Student: The target is a GntR family regulatory protein from Actinomycetes, possibly just one domain of it: MPAFDPDPNLPGYTYLRFADYLTAEIDAGRLRAGSRLAGEQELAQVHGVSLGTVRRAMVVLRERGLVATWPSKGSFVAGEAAPPAGAGADGEGDEQP

The starting antibody Fv, with its heavy chain (HC) and light chain (LC) each numbered sequentially, is: VH: EVQLVESGGGLVQPGGSLRLSCAASGFTFSKHEMNWVRQAPGKGLEWVSYINHRTNITYYADSVKGRFTISRDNAKNSLYLQMNSLRAEDTAVYYCARGTEYDPYSLASNAFAYWGQGTLVTVSS VL: DIVMTQSPLSLPVTPGEPASISCRSSQSFEDDDGVSMLDWYLQKPGQSPQLLIYLTSNRFSGVPDRFSGSGSGTDFTLKISRVEAEDVGVYYCMQSADPPTFGQGTRLEIK

Structure prediction before any mutation:
């Protein structure tokens, strides 16, 4: 499993890079639909990011349809209706035409 | 133009029930998280409840958990709040609010950019 | 639970003068880039709240540039460089990093 690089000097916003990292882990199937993400403190500690970064990354993942709730209250990888990883800009679980 | 219009408020006795509705237009309702926020007369704002746009997983403020149920009907572009076991402290104007979403030009944010006009719920003997 | 505390609670201002409203949080919610999900709303008399500032310092669409936001850590400020009559109302800060919580509000009045 690739590690996230939290270096703030890398280009791009850290929260967005972290959101992209978690998206890739979900897309690769290493985080399954319906699974509970680790709590926000654990995510922060494991990946070397602040709680604020975790919380902002979850905003991105919620918009992408990949998680369902506020991070501090137990986030879940979005379930069944999600299309295969990378299916569309809208990332809807419904999908479809 | 984004519009949110609440309805269903009124006078109800303690222990009673009431169902609020919020009609949405001017945007793709099914792609947006929705919230209820309330304001007791002469008081400040209090977030009440949230519903996710894809999974319909919900979350509630501790003050209403177990008594209120948020729901949505994407086919009708409508958000609902079922309020049971009402108490005097639930007296407030109730607003529906659209949470932040991304467009290509905005940073990720949870700000409430759009609010309805509110509907008054009065819980009184 | 992040508690938001505003000061002052009442702010009489002479038209054309600056105004400043403080918001303090019980804990930091900054991300690693120094950005906090701290938003400001104005509720004009008889109206619904309207968004002014999001992410500490970004003006929402249509908000006049006399409004500015700043802050870091647990301390945040909304400034109005020249208060106008239309700015009357109650100002609320809100954190949205956790389930949202609002400050108590600051009533701005023309004196």

Tutor: All structures and binding outcomes here are computed predictions, not assay measurements.

Student: The first round is LC Pro99Ile. The proline grazes target Trp70, Ser72 and Lys73. Where does the variant stand against the starting design?

Tutor: Ahead in predicted binding, so it becomes the incumbent. The pose shifts and Ile99 has no steady target contact, leaving the gain unexplained by its contacts.

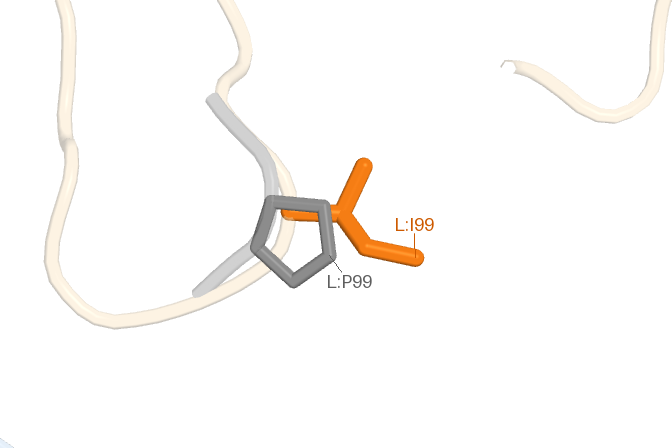
LC Pro99Ile, with the old side chain gray and the new one orange; target residues, blue in close-ups, are too distant to appear. Each close-up shows one of several predicted models, with close polar atoms joined by dashes; the text follows the consensus of the predictions, so the two can differ.

Student: Next come HC Asn110Ala, LC Phe29Tyr and LC Leu55Arg. Asn110 brushes target Val59, Phe29 brushes Gly52 and Arg55, and Leu55 rests against Arg56. Should this bind worse than the incumbent?

Tutor: Yes, far worse by prediction, with no reliable pose. An arginine beside target Arg56 may be repelled, but the three mutations cannot be separated.

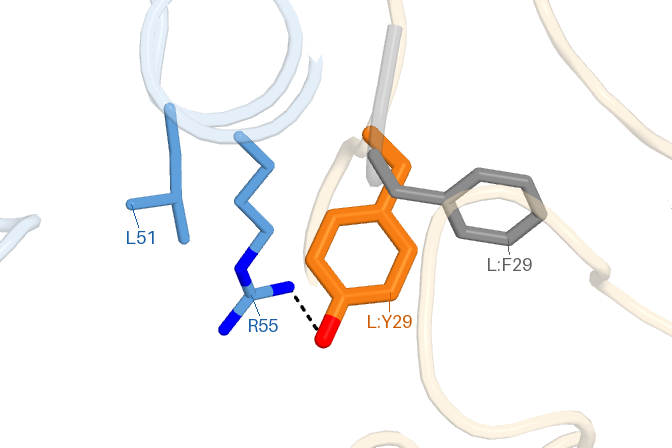
LC Phe29Tyr with target Leu51 and Arg55.

Student: Take HC Glu33Tyr, LC Glu30Ser and LC Asp32Tyr. Glu33 lies near the like-charged target Glu63, and Glu30's backbone hydrogen-bonds to Ser50. Asp32 nestles against target Thr14, Val49 and Ser50, hydrogen-bonding to Ser50 and Thr53. Harmful or helpful?

Tutor: Very harmful, the prediction suggests, and the placement becomes uncertain. A bulky ring may not fit where the small aspartate makes its bonds.

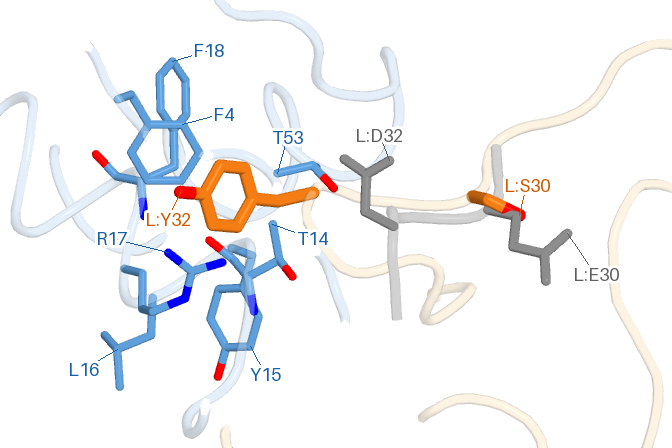
LC Asp32Tyr and Glu30Ser, with target residues including Thr14, Tyr15 and Thr53.

Student: Now HC Leu107Glu, LC Glu30Leu and LC Asp32Gly. Leu107 leans on target Tyr13, while the LC pair bond to Ser50 and, for Asp32, Thr53. Where does this stand?

Tutor: Far behind in predicted binding, without a dependable pose. Glycine has no side chain to accept hydrogen bonds, so bulk may not be the only concern at LC 32, though the other mutations could contribute.

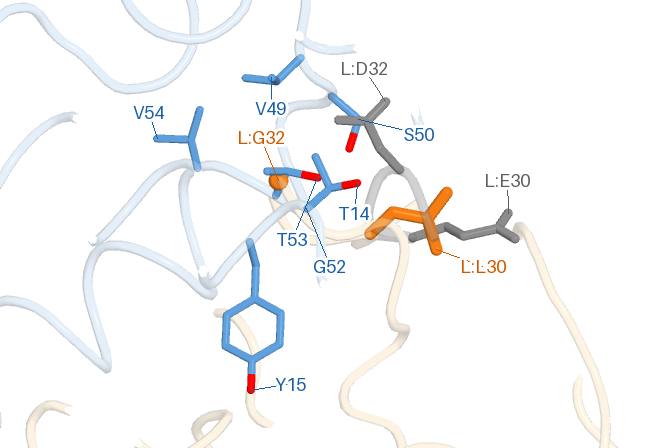
LC Asp32Gly and Glu30Leu, with target residues including Val49, Ser50 and Thr53.

Student: Consider HC Asn52Tyr, HC Ile57Leu and LC Asp33Val. Asn52 skims target Arg62 and Ile57 meets Ala68. Asp33 touches target Tyr13 and hydrogen-bonds to Thr14's side chain and backbone. Should binding be worse?

Tutor: Yes, it is expected to be much worse, and no clear pose emerges. Valine cannot reproduce aspartate's bonds to target Thr14, which is one plausible cause.

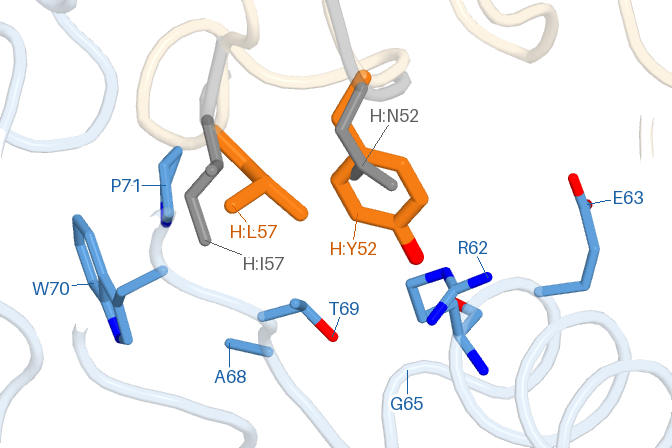
HC Asn52Tyr and Ile57Leu, with target residues including Arg62, Ala68 and Trp70.

Student: What about LC Asp31Asn, Asp32Tyr and Met37Pro? Asp31 contacts target Gly52 and Thr53 and forms a salt bridge with Arg56. Asp32 holds Ser50 and Thr53, and Met37 lies against Arg55, Arg56 and Val59. Harmful or helpful?

Tutor: Severely harmful as modelled, with no trustworthy pose. The variant loses two negative charges near a basic target helix, and proline may distort the binder's backbone. Any of these could matter.

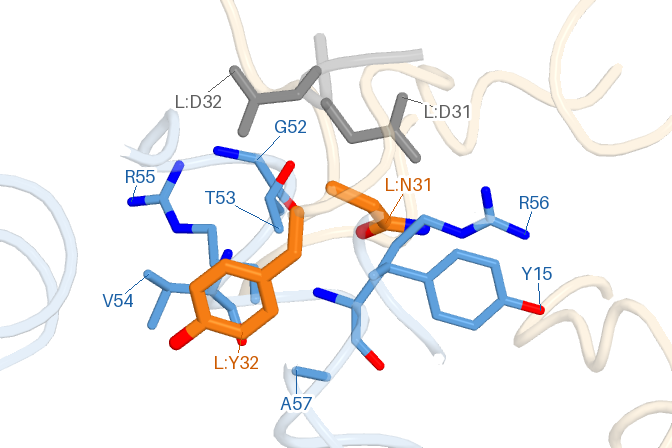
LC Asp32Tyr and Asp31Asn, with target residues including Gly52, Thr53 and Arg56.

Student: This round pairs HC Thr58Ala with LC Val35Ser. Thr58 grazes target Glu92 and Gly93, and Val35 sits against Arg56. How does it compare?

Tutor: It falls far behind in the prediction, and the pose is unresolved. Serine may give up useful nonpolar contact with target Arg56, but such modest contacts hardly explain so large a drop.

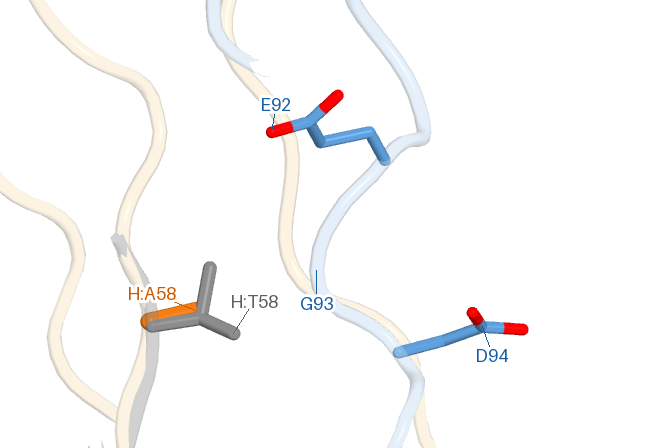
HC Thr58Ala with target Glu92, Gly93 and Asp94.

Student: In HC loop CDR-H3 we have Tyr102Phe and Tyr105Glu. Tyr102 presses on target Glu63, while Tyr105 has no lasting contact. Should this bind worse?

Tutor: No, it is predicted to bind better and becomes the incumbent. Phe102 still presses on target Glu63, so the hydroxyl seems dispensable, and Glu105 makes no steady contact. The contacts do not reveal which mutation helps.

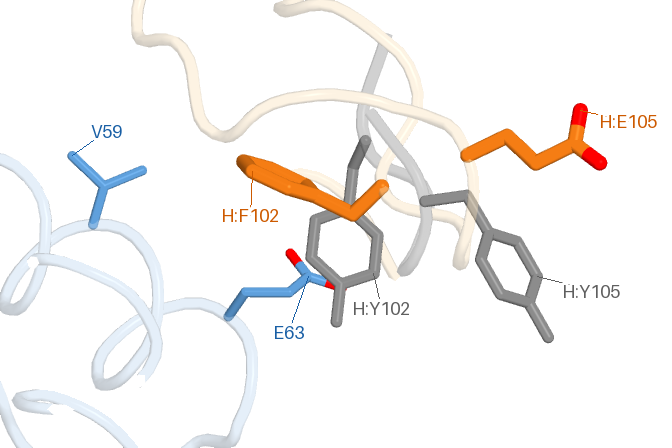
HC Tyr102Phe and Tyr105Glu with target Val59 and Glu63.

Student: Then HC Tyr59Asn with LC Asp32Glu. Tyr59 covers target Thr69, Trp70, Lys73 and Gly93 and hydrogen-bonds to Trp70's backbone. Asp32 bonds to target Ser50 and Thr53. Harmful or helpful?

Tutor: Strongly harmful by prediction, leaving no convincing pose. Glutamate keeps the charge but may be too long for those bonds. Losing the broad tyrosine ring could equally be responsible.

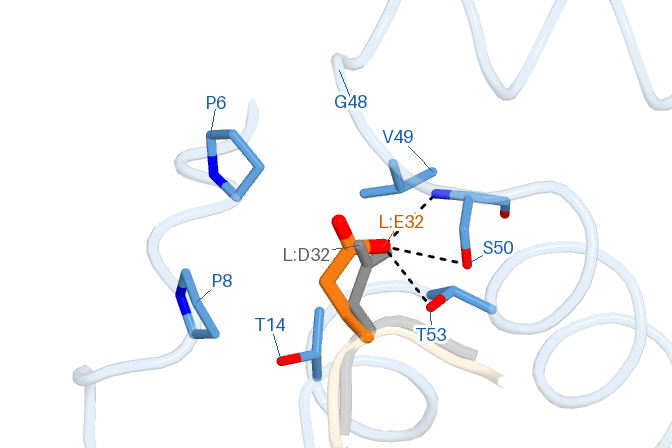
LC Asp32Glu, with target residues including Thr14, Ser50 and Thr53.

Student: Next are HC Arg54Lys, Pro104Glu and Leu107Asp. Arg54 lies along target Arg64 and Gly65, Pro104 has no steady contact, and Leu107 meets Tyr13. Where does this land?

Tutor: About level in predicted binding, so the incumbent stays. In a shifted pose, Lys54 bonds to target Glu63's backbone and still touches Gly65. Glu104 forms a salt bridge with target Arg64, touches Val60 and bonds through its backbone to Tyr15. HC Glu105 and LC Val35 also gain contacts. However, Asp107 loses target Tyr13, and HC Ala108 loses its bond to Tyr15 and its contact with Val59. Gains and losses may cancel.

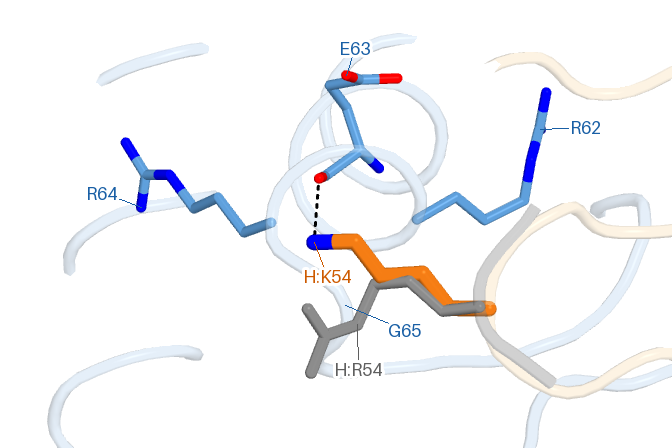
HC Arg54Lys with target Arg62, Glu63, Arg64 and Gly65.

Student: And HC Pro104Glu alone, replacing that proline with no steady contact? Should it bind worse?

Tutor: Yes, worse in the prediction. Glu104 only brushes target Leu16 and Arg64, without the salt bridge. As the pose shifts, HC Ile57 gains target Trp70, but HC Tyr59 loses Thr69, HC Asn110 loses its bond to Arg62, and LC Asp31 packs less against Arg56. Those losses may outweigh the gain.

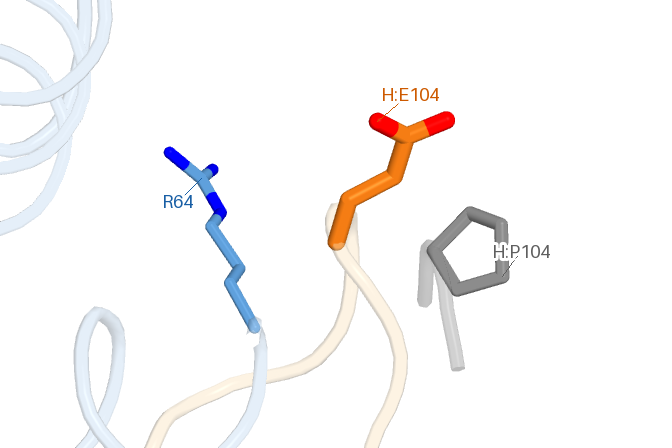
HC Pro104Glu with target Arg64.

Student: Take HC Thr58Lys and LC Asp31Tyr. Thr58 skims target Gly93, while Asp31 touches Gly52 and Thr53 and pairs with Arg56. Harmful or helpful?

Tutor: Very harmful, according to the prediction, with no settled pose. Both replacements of LC Asp31 remove the charge facing target Arg56, which suggests the salt bridge matters, though neither comes alone.

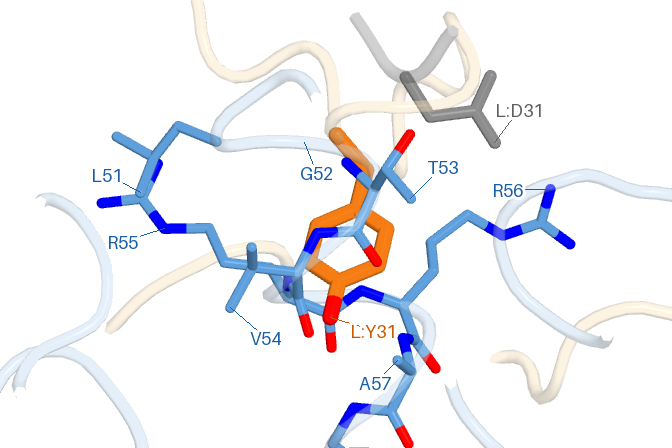
LC Asp31Tyr, with target residues including Gly52, Thr53 and Arg56.

Student: Now HC Leu107Asp and LC Ala97Gly. Leu107 rests on target Tyr13, and Ala97 grazes Arg55 and Pro71. Where does the variant stand?

Tutor: Behind the incumbent in predicted binding. Asp107 merely brushes target Tyr15 and Arg56, and Gly97 only Arg55. The pose shifts, HC Glu33 and Tyr50 lose their bonds to target Arg62, and HC Ala108 loses Val59. Glu33 also ends up near the like-charged target Glu63. Leucine's nonpolar contact may help seat the loop, although gains elsewhere seemingly offset its loss earlier.

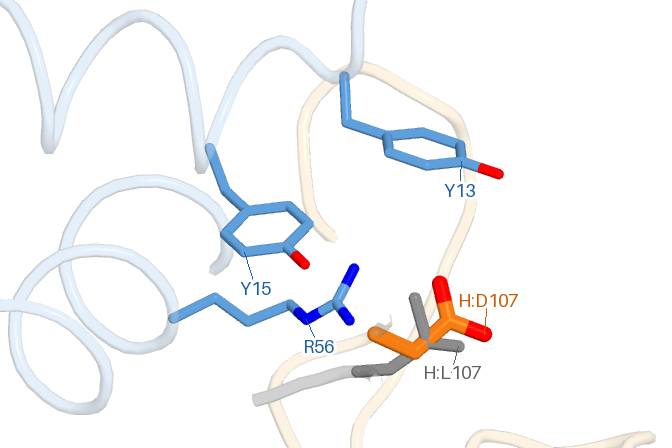
HC Leu107Asp with target Tyr13, Tyr15 and Arg56.

Student: Consider HC Glu33Asn, Thr58Asp and Pro104Glu. Glu33 has a salt bridge with target Arg62, Thr58 brushes Gly93, and Pro104 has no steady contact. Should this bind worse?

Tutor: No, it is predicted to bind far better and becomes the incumbent. Asn33 and Glu104 make no steady contact, and Asp58 just grazes target Pro71. The pose shifts so that HC His53 hydrogen-bonds to target Glu63 and HC Ile57 meets Trp70. Meanwhile HC Tyr50 loses its bond to target Arg62, and HC Tyr59 and Ala108 stop packing against Thr69 and Val59. Removing a negative charge near target Glu63 may permit this arrangement. Since Pro104Glu alone is predicted to hurt, the gain probably needs one or both of its companions.

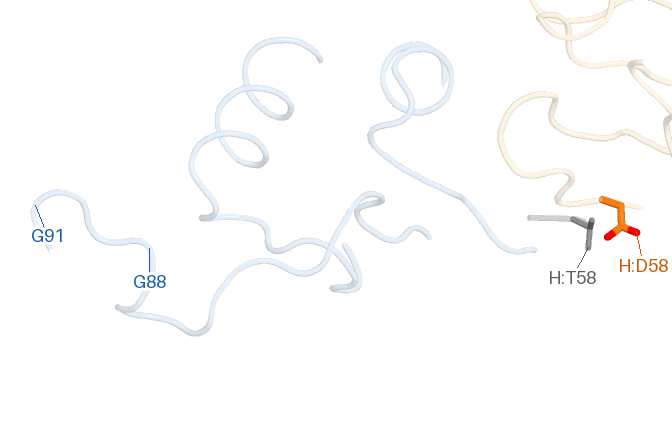
HC Thr58Asp with target Gly88 and Gly91.

Student: What of HC Ile57Met and Asn110Lys? Ile57 sits against target Trp70, and Asn110 skims Val59. Harmful or helpful?

Tutor: Harmful, by prediction. Met57 touches target Trp70 and Pro71, and Lys110 packs against Val59 but brings a positive charge close to Arg62. Repulsion may outweigh the extra contact, though the methionine could share responsibility.

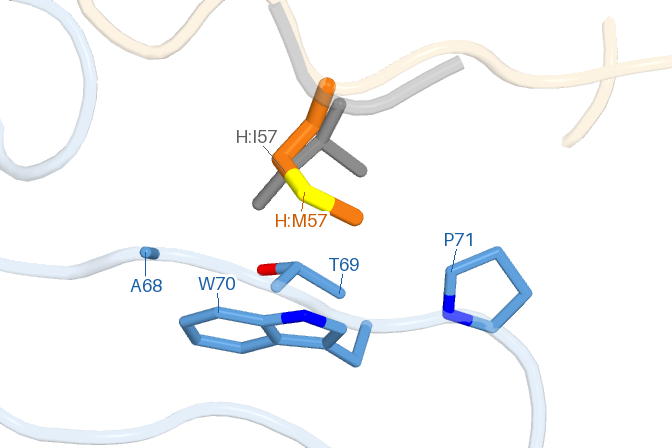
HC Ile57Met with target Ala68, Thr69, Trp70 and Pro71.

Student: Which design comes out best overall?

Tutor: The one carrying LC Pro99Ile and HC Glu33Asn, Thr58Asp, Tyr102Phe, Pro104Glu and Tyr105Glu. It has a confidently modelled interface and is predicted to bind far better than the start: VH: EVQLVESGGGLVQPGGSLRLSCAASGFTFSKHNMNWVRQAPGKGLEWVSYINHRTNIDYYADSVKGRFTISRDNAKNSLYLQMNSLRAEDTAVYYCARGTEFDEESLASNAFAYWGQGTLVTVSS VL: DIVMTQSPLSLPVTPGEPASISCRSSQSFEDDDGVSMLDWYLQKPGQSPQLLIYLTSNRFSGVPDRFSGSGSGTDFTLKISRVEAEDVGVYYCMQSADIPTFGQGTRLEIK

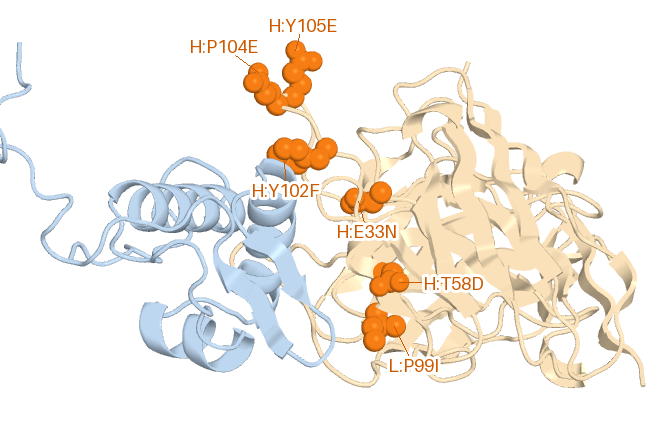
The final complex, with the target pale blue, the binder pale orange and side chains that differ from the start as orange spheres.

Student: So what does this target want from a binder?

Tutor: The predictions favor three short, acidic side chains in CDR-L1: LC Asp31 pairing with target Arg56, Asp32 bonding to Ser50 and Thr53, and Asp33 bonding to Thr14. Every variant that alters one fares far worse, although always alongside other mutations. Nearby, LC Glu30's backbone holds target Ser50, and LC Met37 packs against Arg56.

On the HC, they favor nonpolar side chains, with Leu107 on target Tyr13, Ile57 on Trp70, and Phe102 on Val60 and Glu63. Tyr59 offers a ring to target Pro71 and a bond to Thr69's backbone. His53 and Arg54 supply hydrogen bonds to target Glu63, and Ala108's backbone bonds to Tyr15 and Arg56.

They lean against resizing or neutralizing the LC aspartates and, more tentatively, against positive charge beside target Arg56 or Arg62. A salt bridge to target Arg62 appears dispensable. Most of the retained mutations make little direct contact, so their predicted benefit may lie in how they position the residues that do.